Target, a HicA-family addiction module toxin from a Gammaproteobacteria bacterium: MPRLRRFSSRQLIRALQGFGFQVESMKGSHAKFVRETDEGRREVLIAPVTDPLAIGTISAIYRQASRFIPQEDLRAAFFED

Starting antibody Fv: VH: QVQLVQSGAEVKKPGSSVKVSCKASGGAINNYLYSWVRQAPGQGLEWMGWIWLGIDKANYAQKFQGRVIITADESSNTAYMELNSLKSEDTAVYYCAKRGFGTDEKTGKRQIVGLGIWGQGTMVTVSS VL: DIVLTQTPLSLPVSLGDQASISCRSSQSLLSSYGDTYLHWYLQKPGQSPKLLIYKVSNRFSGVPDRFSGSGSGTDFTLKISRVEAEDLGVYFCSQGGLLRPFTFGAGTKLELK

Modelled complex:
């Protein structure tokens, strides 16, 4: 029942940066987001960052991010209260 | 690597306002969440609120609702905390802090954890 | 809303002693995802607080292994296996996630006898 937040591409980038990701590279409309753990493992997300971002795109990014970010923290950023 | 540098100490009269700045610099700035925590002399820590830079989301402790305003300037990586209608009991060191990251030993997931990066603190004294 | 009660408030020690600090929460800190957001900080005299332990038992980067945390539900403990001079200061337990407000215990001062 909670709604996914509607992000602009800039806001999405800032949300992922708040979880420690940085944009490493761009290929076309897609950004490669990377963060490293203290043990040196690379965690990678690939996402379209061209406005407007469809809700389905935001949902897919949420699903990718759930591999690396605990759901409680991730929901705080991606869902409306 | 990331450092938080706060503005200098201030002496204020009751009824006035104070605005403390917190600039993030050094290293890769990968975390845009800022929290404010204060500590009265000889006392414990008290969380005031946070702001998420660039997505227009902030949260305030109920005690400070209506008196505190937390803002940020994304272009300078600076957060601000303004406390209005100052009283003598507002005399404290005011800290900005950012959340740290840790790895969950069970899953290997890197997580946002407690307040891992702290500014040096700003003493605010409220006296007549 | 959540109250954290630390005991003792003052803990005199000799260097080389073991030290144990307790934190009790007014309600369970277990999240809906099975995590427990209980953290420990050290504030040395004249310094800002520093994160030591996150999520009950995980040492933050650069924290020596003589520090360990344990506990569950409402009862938590920080232990120092051999106190060194650099460990002196005030220890705070804390709870808080991304959306939930942080709360802190009143602190435990670790000091020389």
């Amino acid at each position: 029942m909670p709604r996914l937040r509607r992000f602009s591409s800039r806001q999405l980038i800032r949300a992922l940066q708040g979880f420690g990701f940085q944009v490493e590279s761009m290929k076309g409309s897609h950004a490669k987001f990377v963060r490293e753990t203290d043990e040196g493992r690379r965690e990678v997300l690939i996402a379209p960052v061209t406005d407007p971002l469809a809700i389905g795109t935001i949902s897919a990014i949420y699903r990718q991010a759930s591999r690396f970010i605990p759901q409680e923290d991730l929901r705080a950023a991606f869902f409306e209260d | 690597q990331v450092q938080l540098v706060q503005s200098g100490a201030e002496v204020k009269k009751p009824g006035s306002s104070v605005k403390v700045s917190c600039k993030a610099s050094g290293g890769a700035i990968n975390n845009y969440l800022y929290s404010w925590v204060r500590q009265a002399p000889g006392q414990g820590l008290e969380w005031m609120g946070w702001i998420w830079l660039g997505i227009d989301k902030a949260n305030y402790a109920q005690k400070f609702q209506g008196r505190v305003i937390i803002t940020a300037d994304e272009s300078s990586n600076t957060a601000y905390m303004e406390l209005n209608s100052l009283k003598s009991e507002d005399t404290a060191v005011y800290y900005c802090a950012k959340r740290g990251f840790g790895t969950d030993e069970k899953t290997g997931k890197r997580q946002i954890v407690g307040l891992g990066i702290w500014g040096q603190g700003t003493m605010v004294t409220v006296s007549s | 809303d959540i109250v954290l009660t630390q005991t003792p408030l003052s803990l005199p020690v000799s260097l080389g002693d073991q030290a144990s600090i307790s934190c009790r929460s007014s309600q369970s800190l277990l999240s809906s995802y099975g995590d427990t957001y209980l953290h420990w900080y050290l504030q040395k005299p004249g310094q800002s607080p520093k994160l030591l332990i996150y999520k009950v038992s995980n040492r933050f980067s650069g924290v020596p292994d003589r520090f360990s945390g344990s506990g569950s539900g409402t009862d938590f403990t920080l232990k120092i296996s051999r106190v060194e001079a650099e460990d002196l200061g005030v220890y705070f337990c804390s709870q808080g996630g991304l959306l939930r407000p942080f709360t802190f215990g009143a602190g435990t001062k670790l000091e020389l006898k």

The site combines a hydrophobic patch around target F19, an acidic pair at E72 and D73, a charged stretch from R35 to R41, and a basic flank at R5, R10 and R14. Heavy-chain W52, F101 and I112 gather around target F19, CDR-H3 reaches along the charged stretch, and heavy-chain framework E74 forms salt bridges with target R10 and R14. The light chain covers the acidic pair.

Numbering is sequential along each chain and follows no antibody scheme. All structures and outcomes here come from computational prediction and assessment of the interface, not from measurement. Each mutant is compared with its parent, the best design so far.

## Mutant 1: heavy-chain 110

Heavy-chain R110Q is expected to be a stronger binder and becomes the parent. Glutamine keeps the arginine's packing against target R35 and T37, although the hydrogen bonds at this position drop out. Removing a positive charge beside target R35 plausibly helps, as may new contacts elsewhere with target R5, Q11 and D38.

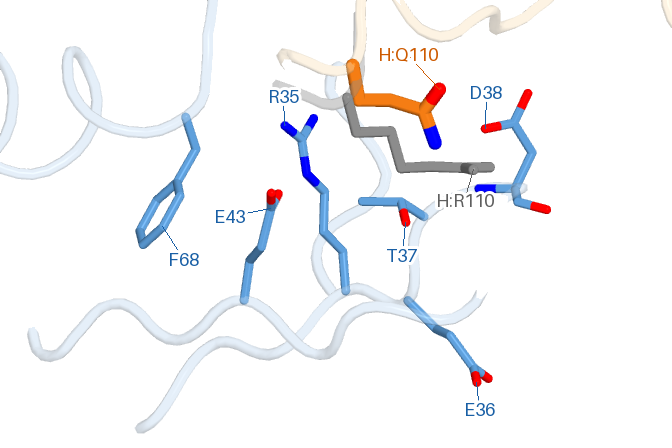
Heavy-chain R110Q near target R35 and T37, with the old side chain gray, the new one orange and target residues blue. In every panel, a dashed line is a polar contact in that particular model; the discussion ignores those that don't recur across predictions.

## Mutant 2: CDR-H2, H3 and L1

Heavy-chain D56Y, G108P and I112D with light-chain Y33F come out about level in the prediction, so the parent stays. The pose shifts: heavy-chain Y56 and D112 have no lasting partners, heavy-chain P108 meets target Q22, R35 and E36, and light-chain F33 moves onto target R67 through P70. New contacts may offset the lost packing of heavy-chain F101 and I112 against target F19.

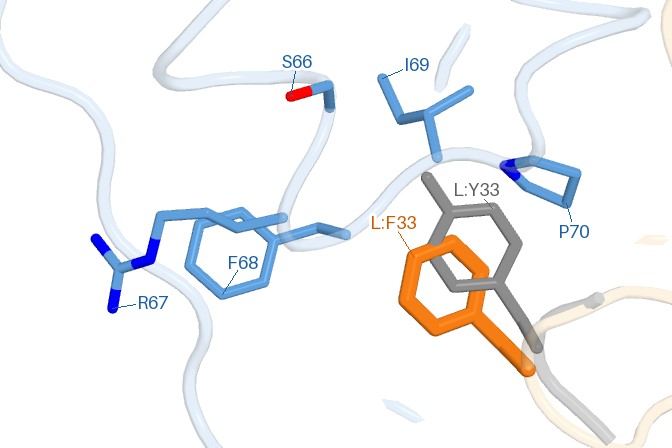
Light-chain Y33F beside target S66 through P70, with the parent overlaid on the new pose.

## Mutant 3: CDR-H1

With heavy-chain A28I and N31A, the design comes out ahead in the prediction, and both are kept. Neither new residue holds a target contact, and the old ones offer only a graze of target Q22. Heavy-chain W52 picks up packing on target F19, but the local contacts do not explain the gain.

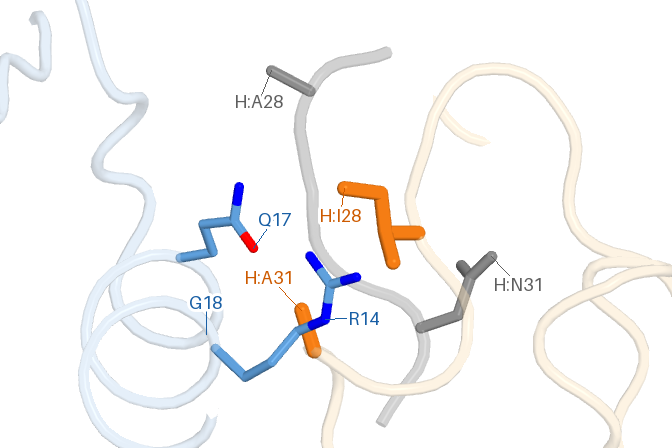
Heavy-chain A28I and N31A with target R14, Q17 and G18, the parent overlaid on the new pose.

## Mutant 4: CDR-H2, H3 and L3

Heavy-chain D56E and Q111G plus light-chain G97S are expected to give a much stronger binder, the new parent. Light-chain S97 gains a hydrogen bond to target E72 as light-chain Y37 loses one. The heavy-chain substitutions give up a hydrogen bond to target Q11 and most packing on target P70, while heavy-chain T103 gains hydrogen bonds to target D38. Glycine may let CDR-H3 settle more comfortably, though no substitution can be credited alone.

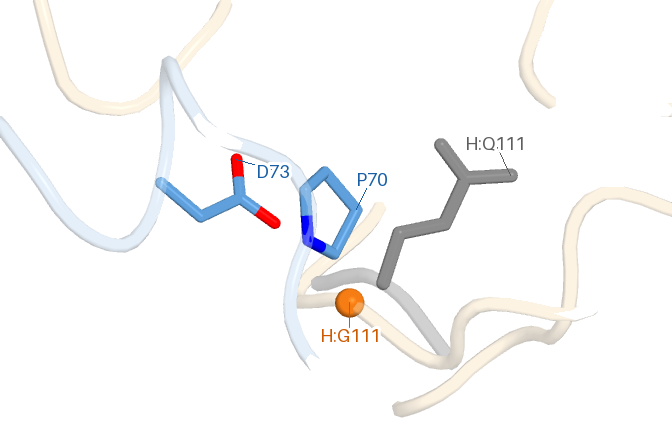
Heavy-chain Q111G beside target P70 and D73.

## Mutant 5: the heavy-chain loops and CDR-L1

The prediction puts heavy-chain N30S, I55V and F101L with light-chain S31N ahead, and all four carry forward. Heavy-chain V55 trades packing on target R5 for a backbone hydrogen bond to it and rests against target A15. Nearby, heavy-chain K57 gains hydrogen bonds to the backbone of target A76 and F79.

Heavy-chain L101 still meets target F19, light-chain N31 still bonds to target E72, and heavy-chain S30 has no firm contact. A better seated CDR-H2 is therefore one plausible explanation.

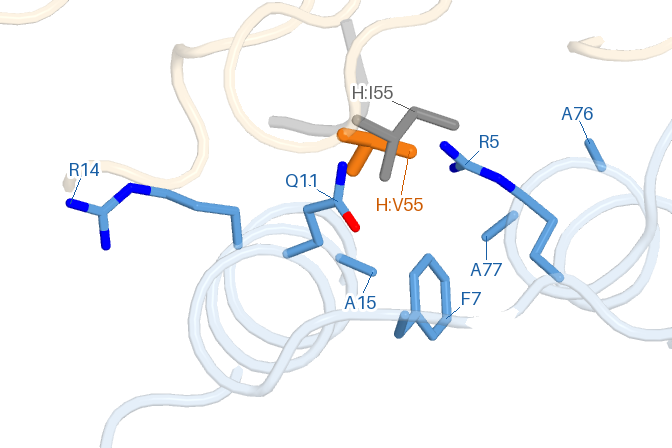
Heavy-chain I55V among target R5, F7, Q11 and A15.

## Mutant 6: heavy-chain 54

Heavy-chain G54A leaves predicted binding about the same and is not kept. The added methyl packs against target R14, which glycine only brushes. Neighboring heavy-chain V55 gains packing on target R5 and F7 but leaves A15, suggesting an even exchange.

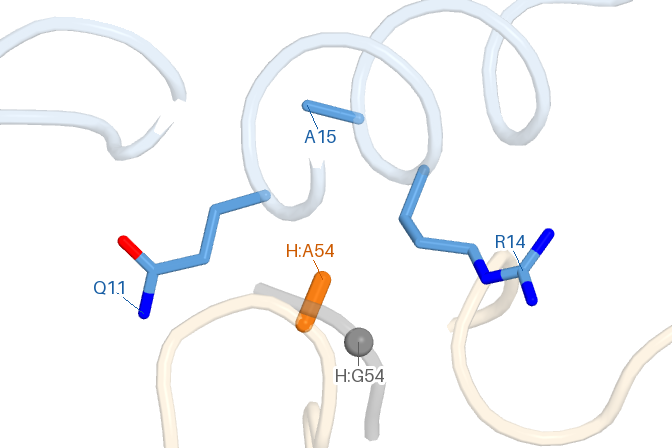
Heavy-chain G54A near target Q11, R14 and A15.

## Mutant 7: leucine at heavy-chain 112

Heavy-chain I112L roughly ties in the prediction, and the parent stands. Leucine preserves both the packing on target F19 and the backbone hydrogen bond to target D73, so either aliphatic shape appears to fit.

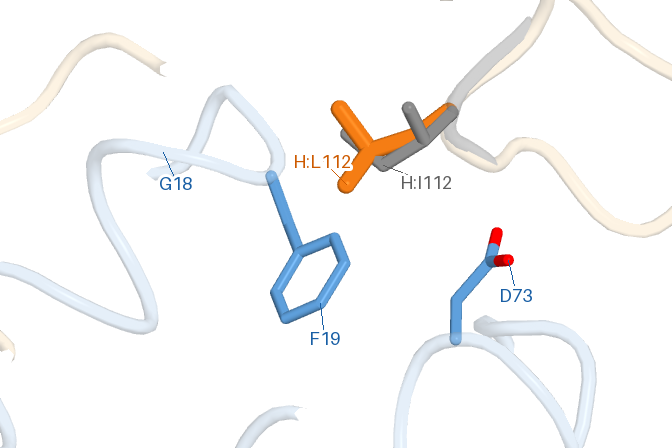
Heavy-chain I112L with target G18, F19 and D73.

## Mutant 8: CDR-H3 and light-chain 31

Combining heavy-chain R99H, G108W and I112R with light-chain N31K is expected to make a much weaker binder, which is set aside. The pose shifts, and heavy-chain positions 99, 108 and 112 lose their respective holds on target G18, R41 and F19. Heavy-chain L101 also leaves target F19. Heavy-chain W108 finds target Q22 and light-chain K31 forms a salt bridge with target E72, apparently too little compensation.

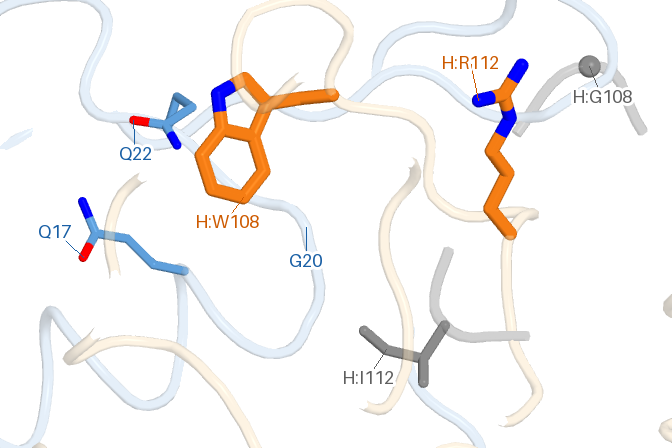
Heavy-chain G108W and I112R with target Q17, G20 and Q22, the parent overlaid on the new pose.

## Mutant 9: arginine at heavy-chain 112

On its own, heavy-chain I112R comes out behind in the prediction and is dropped. Arginine retains the contacts with target F19 and D73 and even adds a hydrogen bond to the backbone of target G18. The likely cost is placing a charge against a hydrophobic patch. The setback is smaller than in mutant 8, suggesting that the other substitutions contribute there.

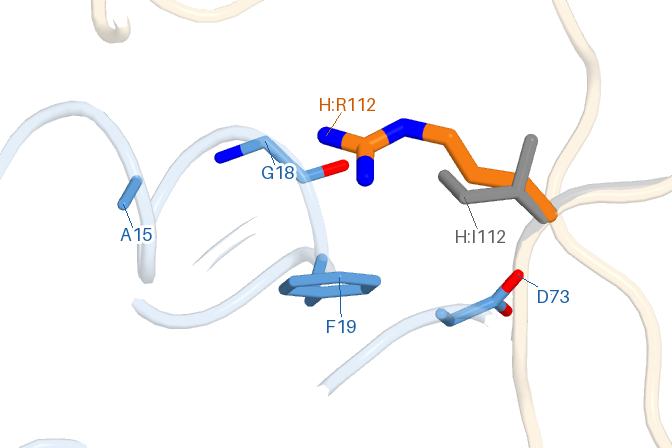
Heavy-chain I112R beside target G18, F19 and D73.

## Mutant 10: a glycine and two basic residues

Heavy-chain G54A and K109L with light-chain R100T make no clear difference to the prediction, so the parent remains. Heavy-chain L109 keeps packing on target F68 and P70 but loses the lysine's hydrogen bond to the target S66 backbone. Target E72 loses its salt bridge with light-chain R100 and its bond to light-chain S97. Added packing on target R14, F7 and A76 may compensate.

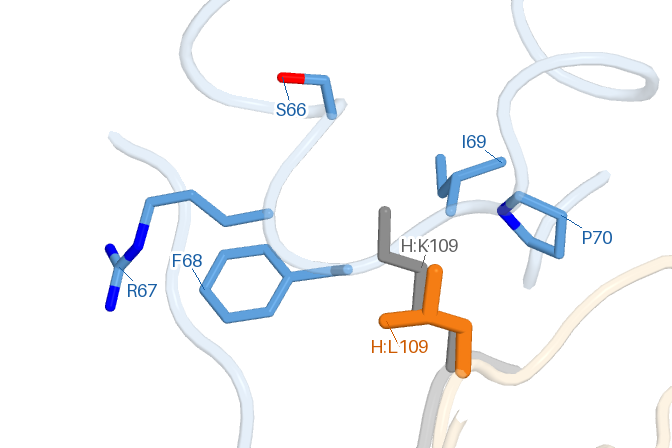
Heavy-chain K109L along target S66 through P70.

## Mutant 11: CDR-H1, L3 and the framework

The mutant carrying heavy-chain I28V and light-chain Y54T and L98F is expected to be a weaker binder and is not adopted. Light-chain F98 extends its packing from target A76 to F19, D73 and A77, and heavy-chain V28 reaches target R14. However, light-chain T54 lacks the tyrosine's hydrogen bond to target D38, heavy-chain W52 leaves target F19, and heavy-chain V55 loses its contacts with target R5 and A15. The new ring may crowd the patch, but its effect is not isolated.

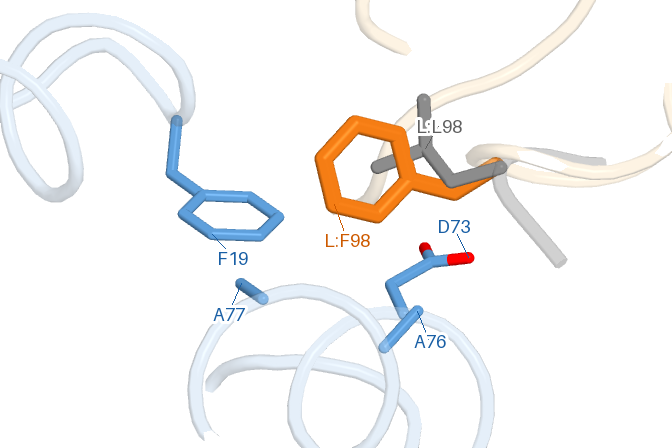
Light-chain L98F among target F19, D73, A76 and A77.

## Mutant 12: heavy-chain 54 and light-chain 35

Pairing heavy-chain G54A with light-chain D35N gives a predicted draw, leaving the parent in place. Light-chain N35 hydrogen-bonds to target E72, whereas the aspartate only skims target P70, but light-chain S97 loses its own bond to that glutamate. One donor seems simply to replace another. Heavy-chain A54 again lies against target R14.

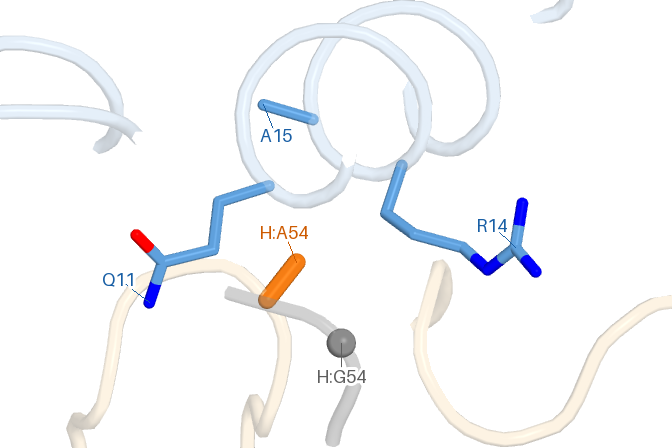
Heavy-chain G54A beside target Q11, R14 and A15.

## Mutant 13: the heavy-chain loops and CDR-L3

Heavy-chain Y32L, G54A and Q110R with light-chain L99N are expected to bind about as well as the parent, which is retained. The restored arginine again sits near target R35, but now forms a salt bridge with target D38 that may offset the repulsion. Heavy-chain T103 loses its bonds to that aspartate. Light-chain N99 trades packing on target A76 for a bond to the target E72 backbone, heavy-chain A54 meets target R14, and heavy-chain L32 has no stable partner.

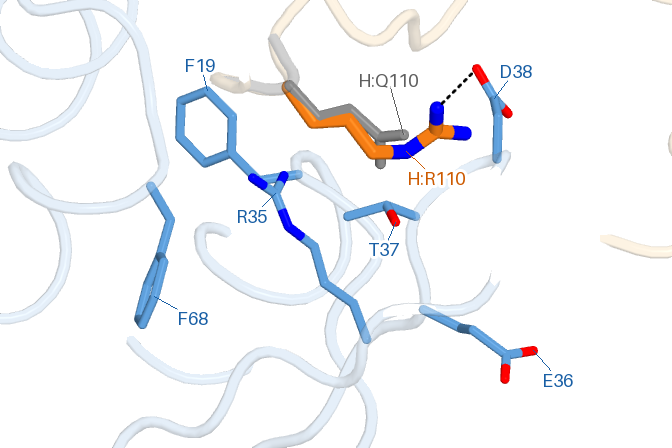
Heavy-chain Q110R with target R35, T37, D38 and F68.

## Mutant 14: light-chain 97

Light-chain S97N comes out about even in the prediction, so serine stays. Both side chains pack against target E72 and hydrogen-bond to it, suggesting that either small polar donor serves.

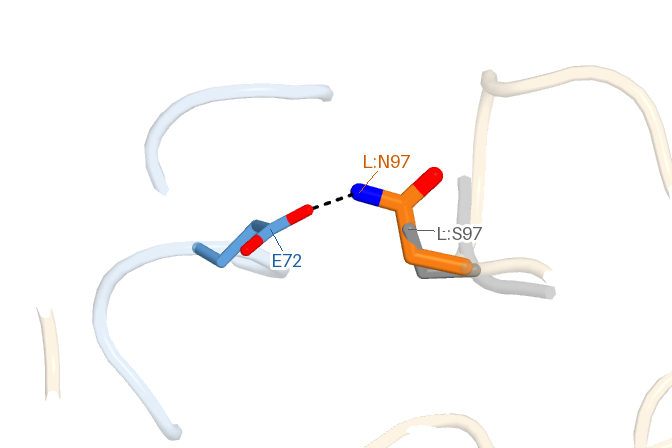
Light-chain S97N beside target E72.

## Mutant 15: CDR-H3 and light-chain 33

Heavy-chain Q110N and G111D with light-chain Y33I fall far behind in the prediction and are discarded. In a shifted pose, heavy-chain N110 exchanges the glutamine's contacts with target R35, T37, D38 and F68 for a backbone bond to target E36. Heavy-chain D111 lands near target D38 and E39, where repulsion is likely. Light-chain I33 moves from target Q71 and E72 to F68 through P70, and heavy-chain L101 and T103 lose their holds on target F19 and D38. The loss cannot be assigned to one substitution.

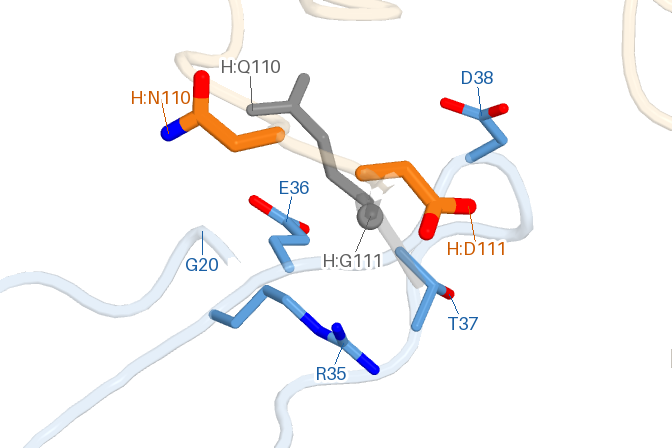
Heavy-chain Q110N and G111D near target R35 through D38, with the parent overlaid on the new pose.

## The resulting design and what the target favors

The best design is mutant 5, expected to be a much stronger binder than the start. It carries heavy-chain A28I, N30S, N31A, I55V, D56E, F101L, R110Q and Q111G, with light-chain S31N and G97S.

Its sequence: VH: QVQLVQSGAEVKKPGSSVKVSCKASGGIISAYLYSWVRQAPGQGLEWMGWIWLGVEKANYAQKFQGRVIITADESSNTAYMELNSLKSEDTAVYYCAKRGLGTDEKTGKQGIVGLGIWGQGTMVTVSS VL: DIVLTQTPLSLPVSLGDQASISCRSSQSLLNSYGDTYLHWYLQKPGQSPKLLIYKVSNRFSGVPDRFSGSGSGTDFTLKISRVEAEDLGVYFCSQGSLLRPFTFGAGTKLELK

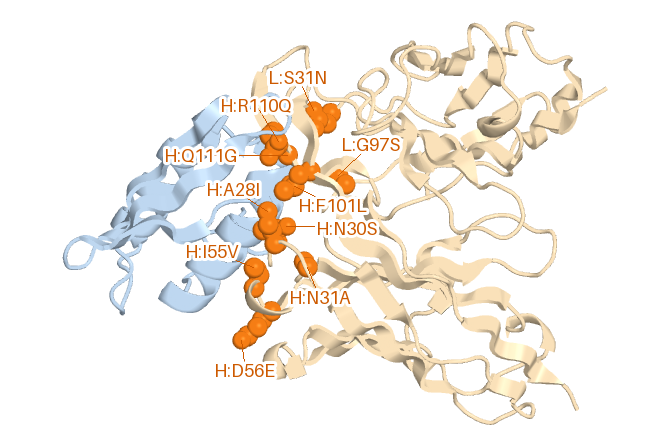
The final complex, with the target pale blue, the binder pale orange and side chains that differ from the start as orange spheres.

The predictions favor a hydrophobic cover over target F19, supplied by heavy-chain W52, L101 and either isoleucine or leucine at 112. Around target E72 they favor hydrogen-bond donors, here light-chain N31 and serine or asparagine at 97. Light-chain R100 adds a salt bridge, though one mutant does without it at no net cost.

Along target R35 to R41, the preferred arrangement has neutral glutamine at heavy-chain 110 and glycine at 111, with heavy-chain T103 and light-chain Y54 bonding to target D38. On the basic flank, acidic heavy-chain E74 pairs with target R10 and R14, while compact heavy-chain V55 rests on target A15 and basic heavy-chain K57 reaches target A76, F79 and D81.

The predictions disfavor arginine at heavy-chain 112. With less certainty, because they appear only in combinations, they also argue against aspartate at heavy-chain 111, a bulky ring at light-chain 98 and removal of light-chain Y54. Both large setbacks shift the pose and strip contacts from target F19 and D38, so preserving those two anchors looks more valuable than adding an isolated contact.